Mutating an antibody Fv against an HTH cro/C1-type domain-containing protein

Target sequence: MPTVKVDLLLRLFFKEEVMNKVIDKAIILCGSREKLATACGVSVMTVGNWLKGLGIKTKYLKPISDATKGEVSVDEILRSLSDN

Starting Fv: VH: EVQLVESGAEVKKPGASVKVSCKASGYTSTRVLIHWVRQAPGQRLEWMGWIFIEWDLPKYSQKFQDRVTITRDTSASTAYMELSSLRSEDTAIYYCARSYFIDTPGESSSGPGAMEYWGQGTLVTVSS VL: QSALTQPASVSGSPGQSITISCTGTSSDVVNLNEVSWFQQHPGKAPKLMLYDASNRPSGVSSRFSGSKSGNTASLTISGLQAEDEADYYCSSVAGLVTIVFGGGTKLTVL

Computed backbone of the complex, before any changes:
């Protein structure tokens, strides 16, 4: 069993449902939902809603891409919204 | 209990490549980072890169990005580090280490550097 | 060289407390909220002692504590014991998600 925080154990045993994989990649590239949220000027809840596939306002597409230093492109984010 | 077991020691000539494996046993989540860290004799720890297992997503140290490739085989619970164009200066113990991606709403996130589980180390000797 | 600077060595006597520093050379590159500390005995793999500056993994003695102030993270070991003699490394996140290690500190228990 991992010894770093109990919540980590819950994530390891109960895989979270990720509906937007492009946003999951952006989170990994930023290091956390909190870091992505700060870079985009939004709440952590908003990033969680993005991850759940609940849509992303157009004004955030470039900030998300910029937060990943372009490793996630605006086009990738747009396509993730179309495939839902 | 998580254990990381690395492949055996290697002896290589300059110019060759080496590929070290790191097999995880016990708990096998894919939402983890596998790091590669080396240590030349008597020297400091040196981070080479990581791979996020779930997305096959590697990140590399700038120093090594032109010579290192980190891959994984999820069906075998194994990560690999391949270092090419070996030089005598690459003689070192190569460790794999595992950290978890921690991202919990309402709590402080943990960064990628919490390397809790380590392999036993693989000695790679590069000699003429 | 390294974005994190540690003293080359520190020493203390059994029962004393000692502190090992880890100083960032550029605050633009290094995030001291994400400092980890590792203990390494000769011939062994490193062992995680602290993460996120001050958190102890399960099974690590409460004699090990961490803090940060300004551009410096610190590992404090209280009640020094002979088995604490080892090399100690700090690490931190550089940029977004890459890792850098400090140069290591040899702790001698006299």
């Amino acid at each position: 069993m991992p010894t770093v925080k109990v919540d980590l154990l819950l994530r390891l045993f109960f895989k979270e449902e990720v509906m937007n994989k492009v946003i999951d990649k952006a989170i990994i590239l930023c290091g956390s939902r909190e870091k992505l949220a700060t870079a985009c000027g939004v709440s952590v809840m908003t990033v969680g809603n993005w991850l759940k596939g609940l849509g992303i306002k157009t004004k955030y597409l470039k900030p998300i891409s910029d937060a990943t230093k372009g490793e996630v492109s605006v086009d990738e984010i747009l396509r993730s919204l179309s495939d839902n | 209990e998580v254990q990381l077991v690395e492949s055996g020691a290697e002896v290589k000539k300059p110019g060759a490549s080496v590929k070290v494996s790191c097999k995880a046993s016990g708990y096998t989540s894919t939402r983890v980072l596998i790091h590669w860290v080396r240590q030349a004799p008597g020297q400091r720890l040196e981070w080479m890169g990581w791979i996020f297992i779930e997305w096959d997503l590697p990140k590399y140290s700038q120093k090594f990005q032109d010579r290192v490739t980190i891959t994984r085989d999820t069906s075998a619970s194994t990560a690999y580090m391949e270092l090419s164009s070996l030089r005598s200066e690459d003689t070192a113990i190569y460790y794999c280490a595992r950290s978890y991606f921690i991202d919990t709403p309402g709590e402080s996130s943990s960064g990628p550097g919490a390397m809790e589980y380590w392999g036993q180390g693989t000695l790679v000797t590069v000699s003429s | 060289q390294s974005a994190l600077t540690q003293p080359a060595s520190v020493s203390g006597s059994p029962g004393q407390s000692i502190t090992i520093s880890c100083t960032g050379t550029s605050s633009d590159v290094v995030n001291l909220n994400e400092v980890s500390w590792f203990q390494q005995h000769p011939g062994k793999a490193p062992k995680l002692m602290l993460y996120d500056a001050s958190n102890r993994p399960s099974g690590v003695s409460s004699r090990f504590s961490g803090s940060k102030s300004g551009n410096t993270a610190s590992l404090t070991i209280s009640g020094l014991q002979a088995e604490d003699e080892a090399d100690y490394y700090c690490s931190s996140v550089a940029g977004l998600v890459t890792i850098v290690f400090g140069g290591g500190t040899k702790l001698t228990v006299l």

The site is largely helical, centred on target Lys21 to Leu29 and running through the Gly31–Ser32 loop to Arg33 and Lys35. Initially, heavy CDR-H2 and CDR-H3 cover target Ile27, Ile28 and Leu29, amid several salt bridges, while CDR-H3 also reaches the target's N-terminus. Numbering is sequential along each chain.

All structures and binding outcomes here are computed, not measured. Each variant is built on the incumbent, the best design so far.

1. Is the heavy W55Y, S108T variant predicted to bind worse than the starting incumbent? Result: No, it ranks far better, and both mutations carry forward. In CDR-H2, Tyr55 keeps tryptophan's contacts with target Lys21 and Asp24, including the Asp24 hydrogen bond, and adds Ile28. In CDR-H3, Thr108 loses serine's backbone hydrogen bond to target Lys5. The pose shifts, relieving a like-charge approach between heavy Glu54 and target Asp24. The smaller ring may fit better, but neither mutation can be credited alone.

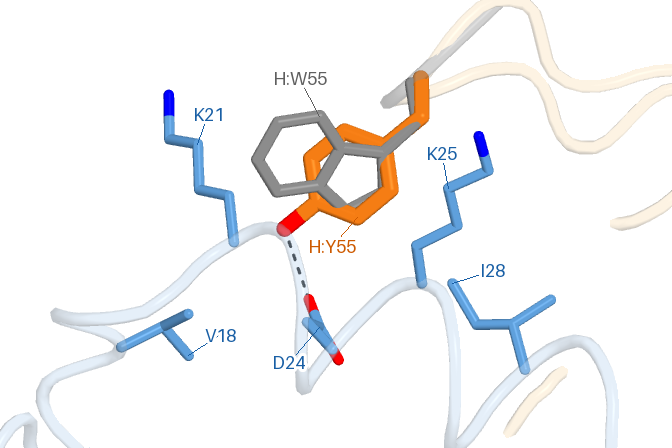
Heavy W55Y near target Lys21, Asp24 and Ile28, with the old side chain gray, the new one orange and target residues blue. Dashes in these pictures mark polar contacts in a single prediction; the text follows the consensus of the predictions, so the two can differ.

2. Can heavy Y27T out-bind the incumbent in the prediction? Result: No, it ties and is not kept. Tyr27 in CDR-H1 only grazes target Val4 and Leu8, and threonine makes no lasting contact. Although the pose shifts, this peripheral ring seems to contribute little.

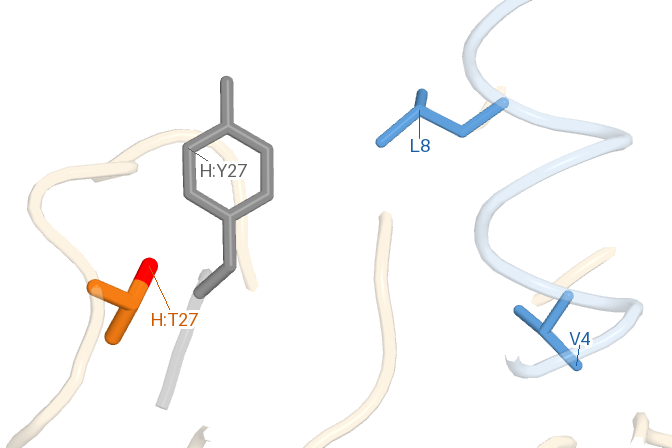
Heavy Y27T beside target Val4 and Leu8.

3. Which is predicted to bind more tightly, heavy Y55T or the incumbent? Result: The incumbent, by far. The variant yields no reliable pose. Threonine retains a hydroxyl, but is probably too short to span target Lys21, Asp24 and Ile28 as tyrosine does.

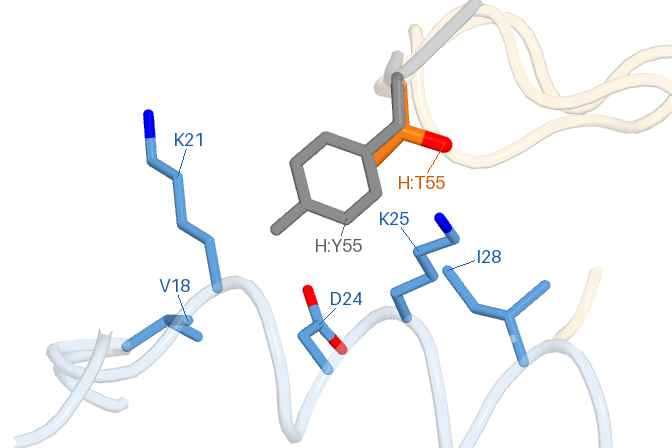
Heavy Y55T, overlaid on the earlier pose, near target Lys21, Asp24 and Ile28.

4. How should heavy Y55N with E116H rank in predicted binding? Result: Far below the incumbent. The model cannot place this variant with confidence. Asparagine can hydrogen-bond but lacks Tyr55's broad face, and histidine replaces the CDR-H3 glutamate that bonds to target Thr3. Given Y55T, losing the ring could be explanation enough.

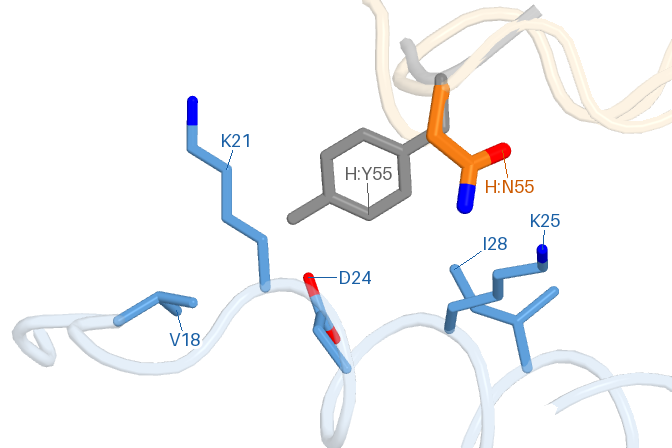
Heavy Y55N, overlaid on the earlier pose, near target Lys21, Asp24 and Ile28.

5. What does heavy R31N do to the modelled interaction? Result: It loosens it greatly, leaving no trustworthy pose. Arg31 in CDR-H1 forms a salt bridge with target Asp24 while lying against the like-charged Arg11. Short, neutral asparagine removes that repulsion but also the bridge, which apparently matters much more.

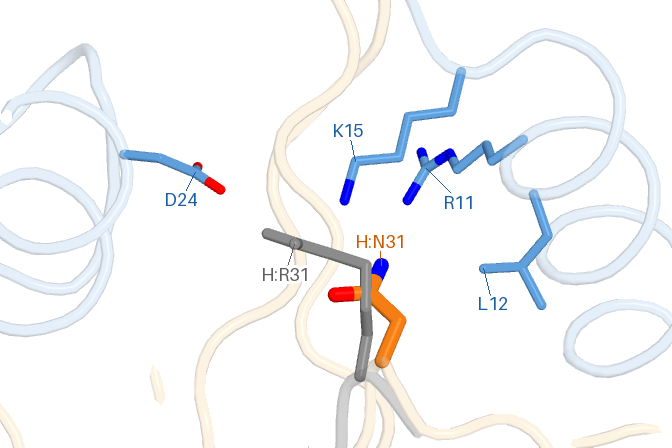
Heavy R31N with target Arg11, Lys15 and Asp24.

6. Would heavy Y27Q with Y55L be expected to mature affinity? Result: No, predicted affinity erodes sharply. No dependable pose emerges. Since position 27 tolerates threonine, suspicion falls on Leu55, which is hydrophobic but offers neither a flat ring nor a hydrogen bond for target Asp24.

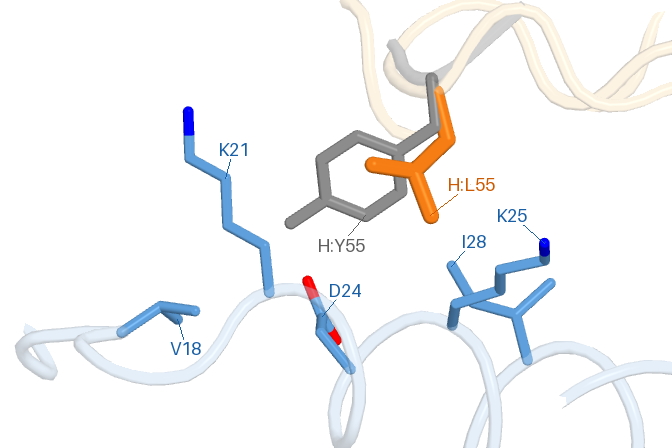
Heavy Y55L, overlaid on the earlier pose, near target Lys21, Asp24 and Ile28.

7. Is heavy E54L with Y55W predicted to bind worse than the incumbent? Result: Yes, it is worse. In CDR-H2, Glu54 has no steady contact, and leucine just brushes target Asp24. Trp55 holds Lys21 and the Asp24 hydrogen bond but trades Ile28 for Lys25. The pose shifts, and CDR-H3 loses contacts with target Thr3 and Asp7. Tryptophan may fit less well than tyrosine, though Leu54 could share the cost.

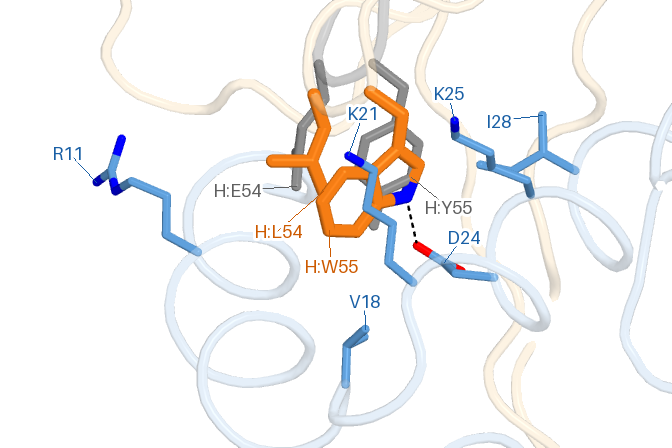
Heavy Y55W and E54L near target Lys21, Asp24, Lys25 and Ile28.

8. Can heavy R31Q with Y100H out-bind the incumbent in the model? Result: No, it falls far short, with no credible pose. Glutamine cannot form Arg31's salt bridge to target Asp24. Histidine replaces CDR-H3 Tyr100, which rests on target Thr3 and Val4 and hydrogen-bonds to the Val4 backbone. R31N suggests that losing the arginine would suffice.

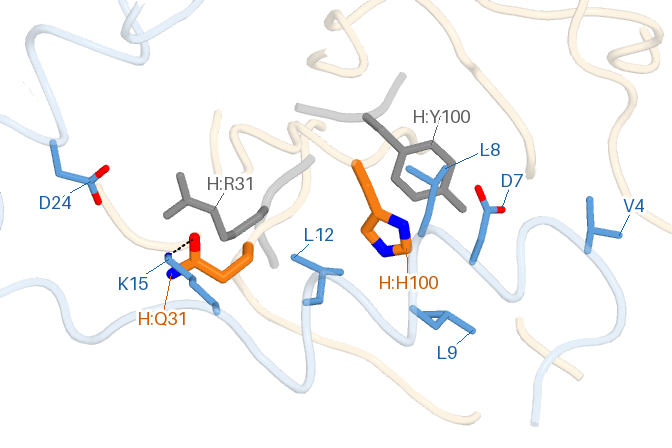
Heavy Y100H and R31Q with target Val4, Leu8 and Asp24.

9. Which is expected to bind more tightly, heavy D103W with E116Y or the incumbent? Result: Neither; they look equivalent, and the incumbent stays. Asp103 in CDR-H3 engages target Arg33 through a salt bridge and backbone hydrogen bonds. Tryptophan instead lies against Phe14, Arg33 and Leu51 in a shifted pose, while Tyr116 gives up the bond to target Thr3. New hydrophobic contact may offset the lost polar bonds.

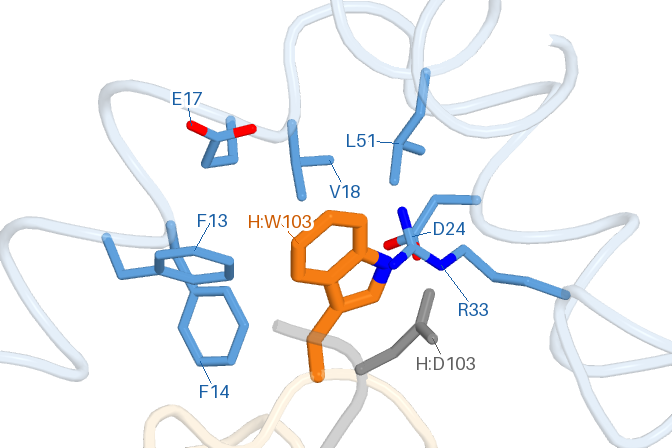
Heavy D103W among target Phe14, Arg33 and Leu51.

10. Where does heavy Y55W with F101Y rank in predicted binding? Result: Below the incumbent. In CDR-H3, Tyr101 keeps phenylalanine's contacts with target Ile27, Ile28 and Gly31 and adds hydrogen bonds to the Gly31 and Ser32 backbone. Trp55 loses Ile28, and heavy Glu54 again approaches target Asp24. Both variants that restore tryptophan fare worse, which points to it without clearing Tyr101.

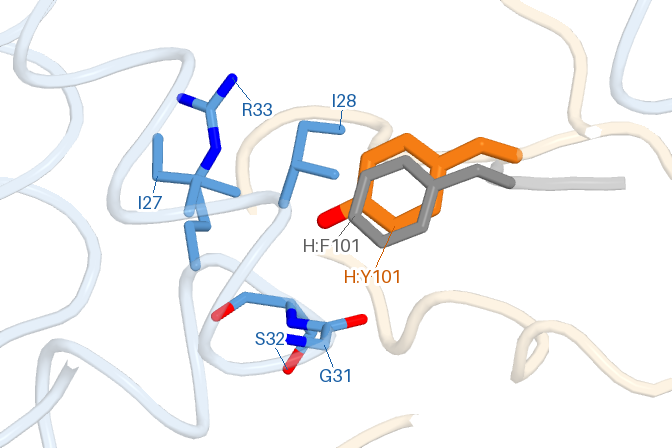
Heavy F101Y beside target Ile27, Ile28, Gly31 and Ser32.

11. What do heavy R31W and Y100R do to the predicted interaction? Result: They loosen it severely, and the pose becomes uncertain. Tryptophan brings bulk but no charge for target Asp24, while arginine replaces the ring lying on target Thr3 and Val4. The missing Arg31 is again the likely cause, so little is learned about position 100.

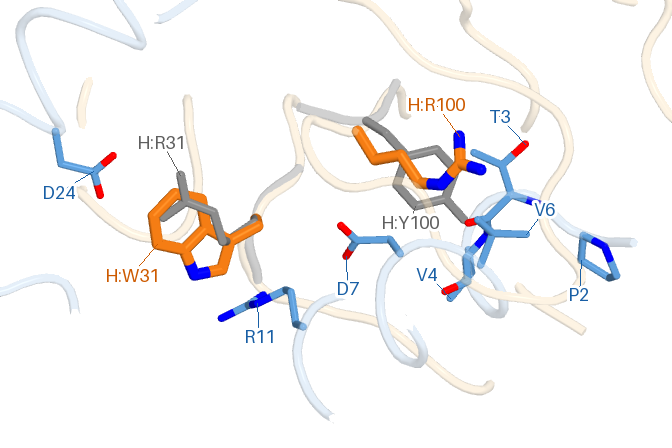
Heavy R31W and Y100R, overlaid on the earlier pose, with target Thr3, Val4, Arg11 and Asp24.

12. Would heavy R31K count as affinity-maturing in the prediction? Result: No, it erodes predicted affinity heavily. Lysine keeps the charge yet loses the bridge to target Asp24, settling against the like-charged Lys15 as the pose shifts. Arginine's reach and forked guanidinium group seem to be needed too.

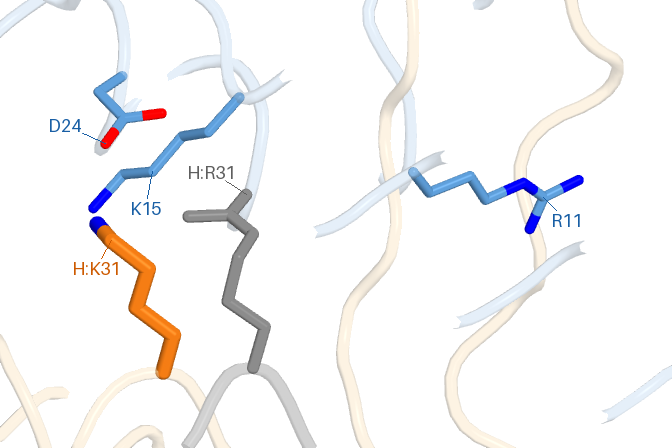
Heavy R31K with target Arg11, Lys15 and Asp24.

13. Is heavy Y100D with S109G predicted to bind worse than the incumbent? Result: No, it is better and becomes the incumbent. Tyr100's contacts with target Thr3 and Val4 disappear, as do Ser109's with Ser32 and heavy Glu116's bond to Thr3. Neither new CDR-H3 residue touches the target steadily, so contacts do not explain the gain. They do suggest that gripping the target's N-terminus is optional.

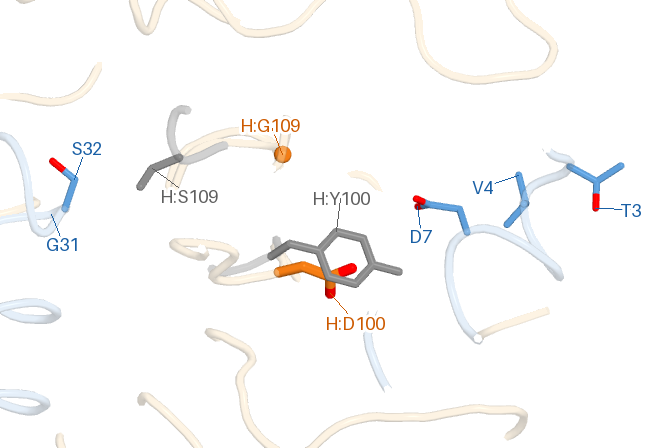
Heavy Y100D and S109G with target Thr3, Val4 and Ser32.

14. Can heavy L57F with F101L out-bind the new incumbent in the model? Result: No, it falls short. In CDR-H2, Phe57 adds target Ile28 to leucine's contacts with Lys25 and Leu29. Leu101 keeps only Ile28, losing Ile27 and Gly31. The pose shifts, bringing light Leu96 against target Leu29 and Glu71. Reduced coverage at 101 plausibly outweighs these additions, though the two mutations are not separated.

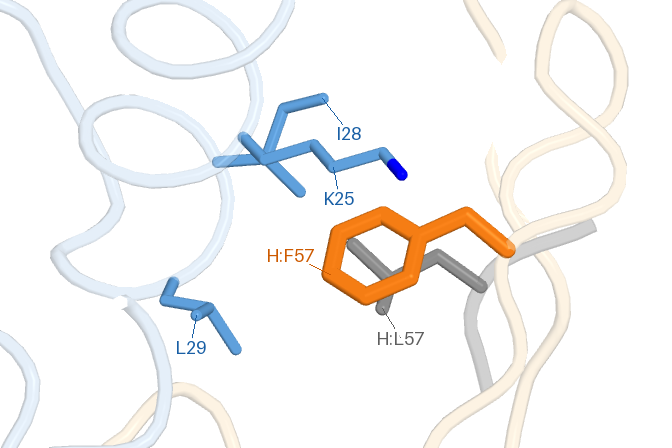
Heavy L57F beside target Lys25, Ile28 and Leu29.

15. Which is predicted to bind more tightly, the current incumbent or the same design with heavy R31K? Result: The incumbent, by a wide margin. Lysine makes only glancing contact with target Lys15 and Asp24, whereas arginine forms the Asp24 salt bridge. The preference for arginine holds in both backgrounds.

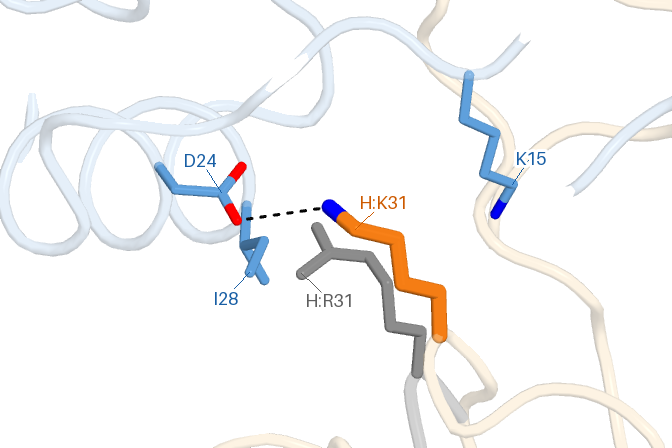
Heavy R31K with target Lys15, Asp24 and Ile28.

16. How should heavy P58T with E107R rank in predicted binding? Result: Level with the incumbent, so neither mutation is kept. Position 58 in CDR-H2 has no steady contact either way. In CDR-H3, Arg107 gains a salt bridge to target Asp7 where glutamate had no partner, but heavy Glu54 nears target Asp24. That repulsion may cancel the gain, or the bridge may simply be worth little.

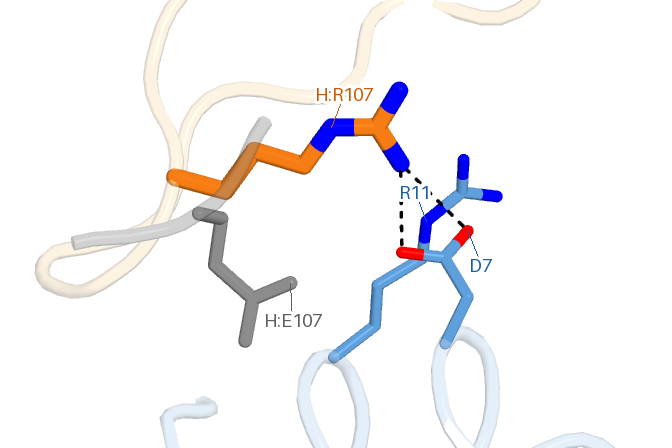
Heavy E107R near target Asp7 and Arg11.

17. What does heavy L33H do to the predicted interaction? Result: It tightens it, and the variant becomes the incumbent. In CDR-H1, Leu33 has no steady contact, while histidine lightly touches target Ile28. Light Val97 gains target Cys30, but heavy Tyr55 loses Ile28 and heavy Glu54 approaches Asp24. The gain belongs to this single mutation, although these mixed contact changes do not clearly explain it.

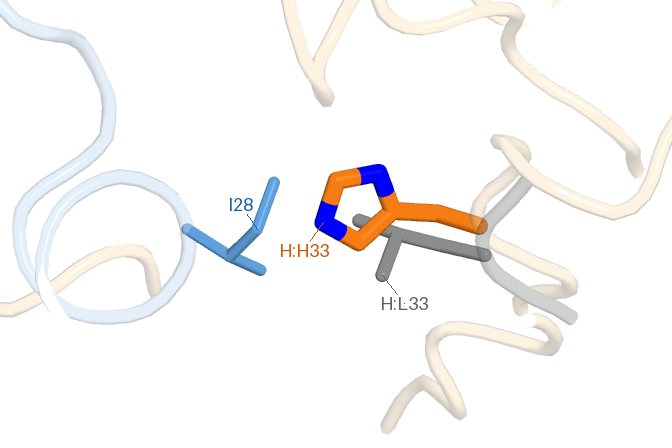
Heavy L33H beside target Ile28.

The best design overall carries heavy L33H, W55Y, Y100D, S108T and S109G. Its predicted binding is far better than the start's, and its interface is modelled with confidence.

Final Fv: VH: EVQLVESGAEVKKPGASVKVSCKASGYTSTRVHIHWVRQAPGQRLEWMGWIFIEYDLPKYSQKFQDRVTITRDTSASTAYMELSSLRSEDTAIYYCARSDFIDTPGETGSGPGAMEYWGQGTLVTVSS VL: QSALTQPASVSGSPGQSITISCTGTSSDVVNLNEVSWFQQHPGKAPKLMLYDASNRPSGVSSRFSGSKSGNTASLTISGLQAEDEADYYCSSVAGLVTIVFGGGTKLTVL

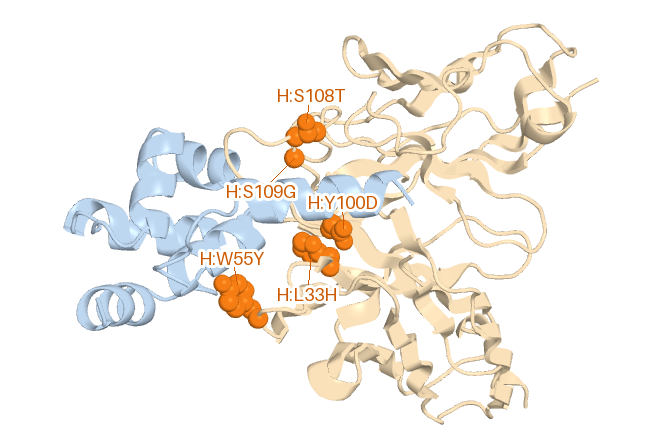
The final complex, with the target pale blue, the binder pale orange and side chains that differ from the start as orange spheres.

What does this target want from a binder? The predictions favor two partners for target Asp24: arginine at heavy 31 for a salt bridge, and a hydrogen-bonding aromatic at heavy 55, preferably tyrosine, that also covers Lys21. They favor hydrophobic cover for target Ile27, Ile28 and Leu29, supplied by heavy Phe52, Leu57 and Phe101, with histidine preferred over leucine at heavy 33.

Around that core, heavy Asp103 pairs with target Arg33, although a variant with tryptophan there ties. Light Glu34 pairs with target Lys35, and light Leu96 and Val97 touch Thr68, Lys69 and Cys30; these light positions are untested. Contacts with target Thr3 and Val4 look dispensable, and extra polar bonds do not guarantee improvement. The predictions argue against replacing heavy Arg31, even with lysine, against removing the ring at heavy 55 and, more tentatively, against shrinking heavy Phe101.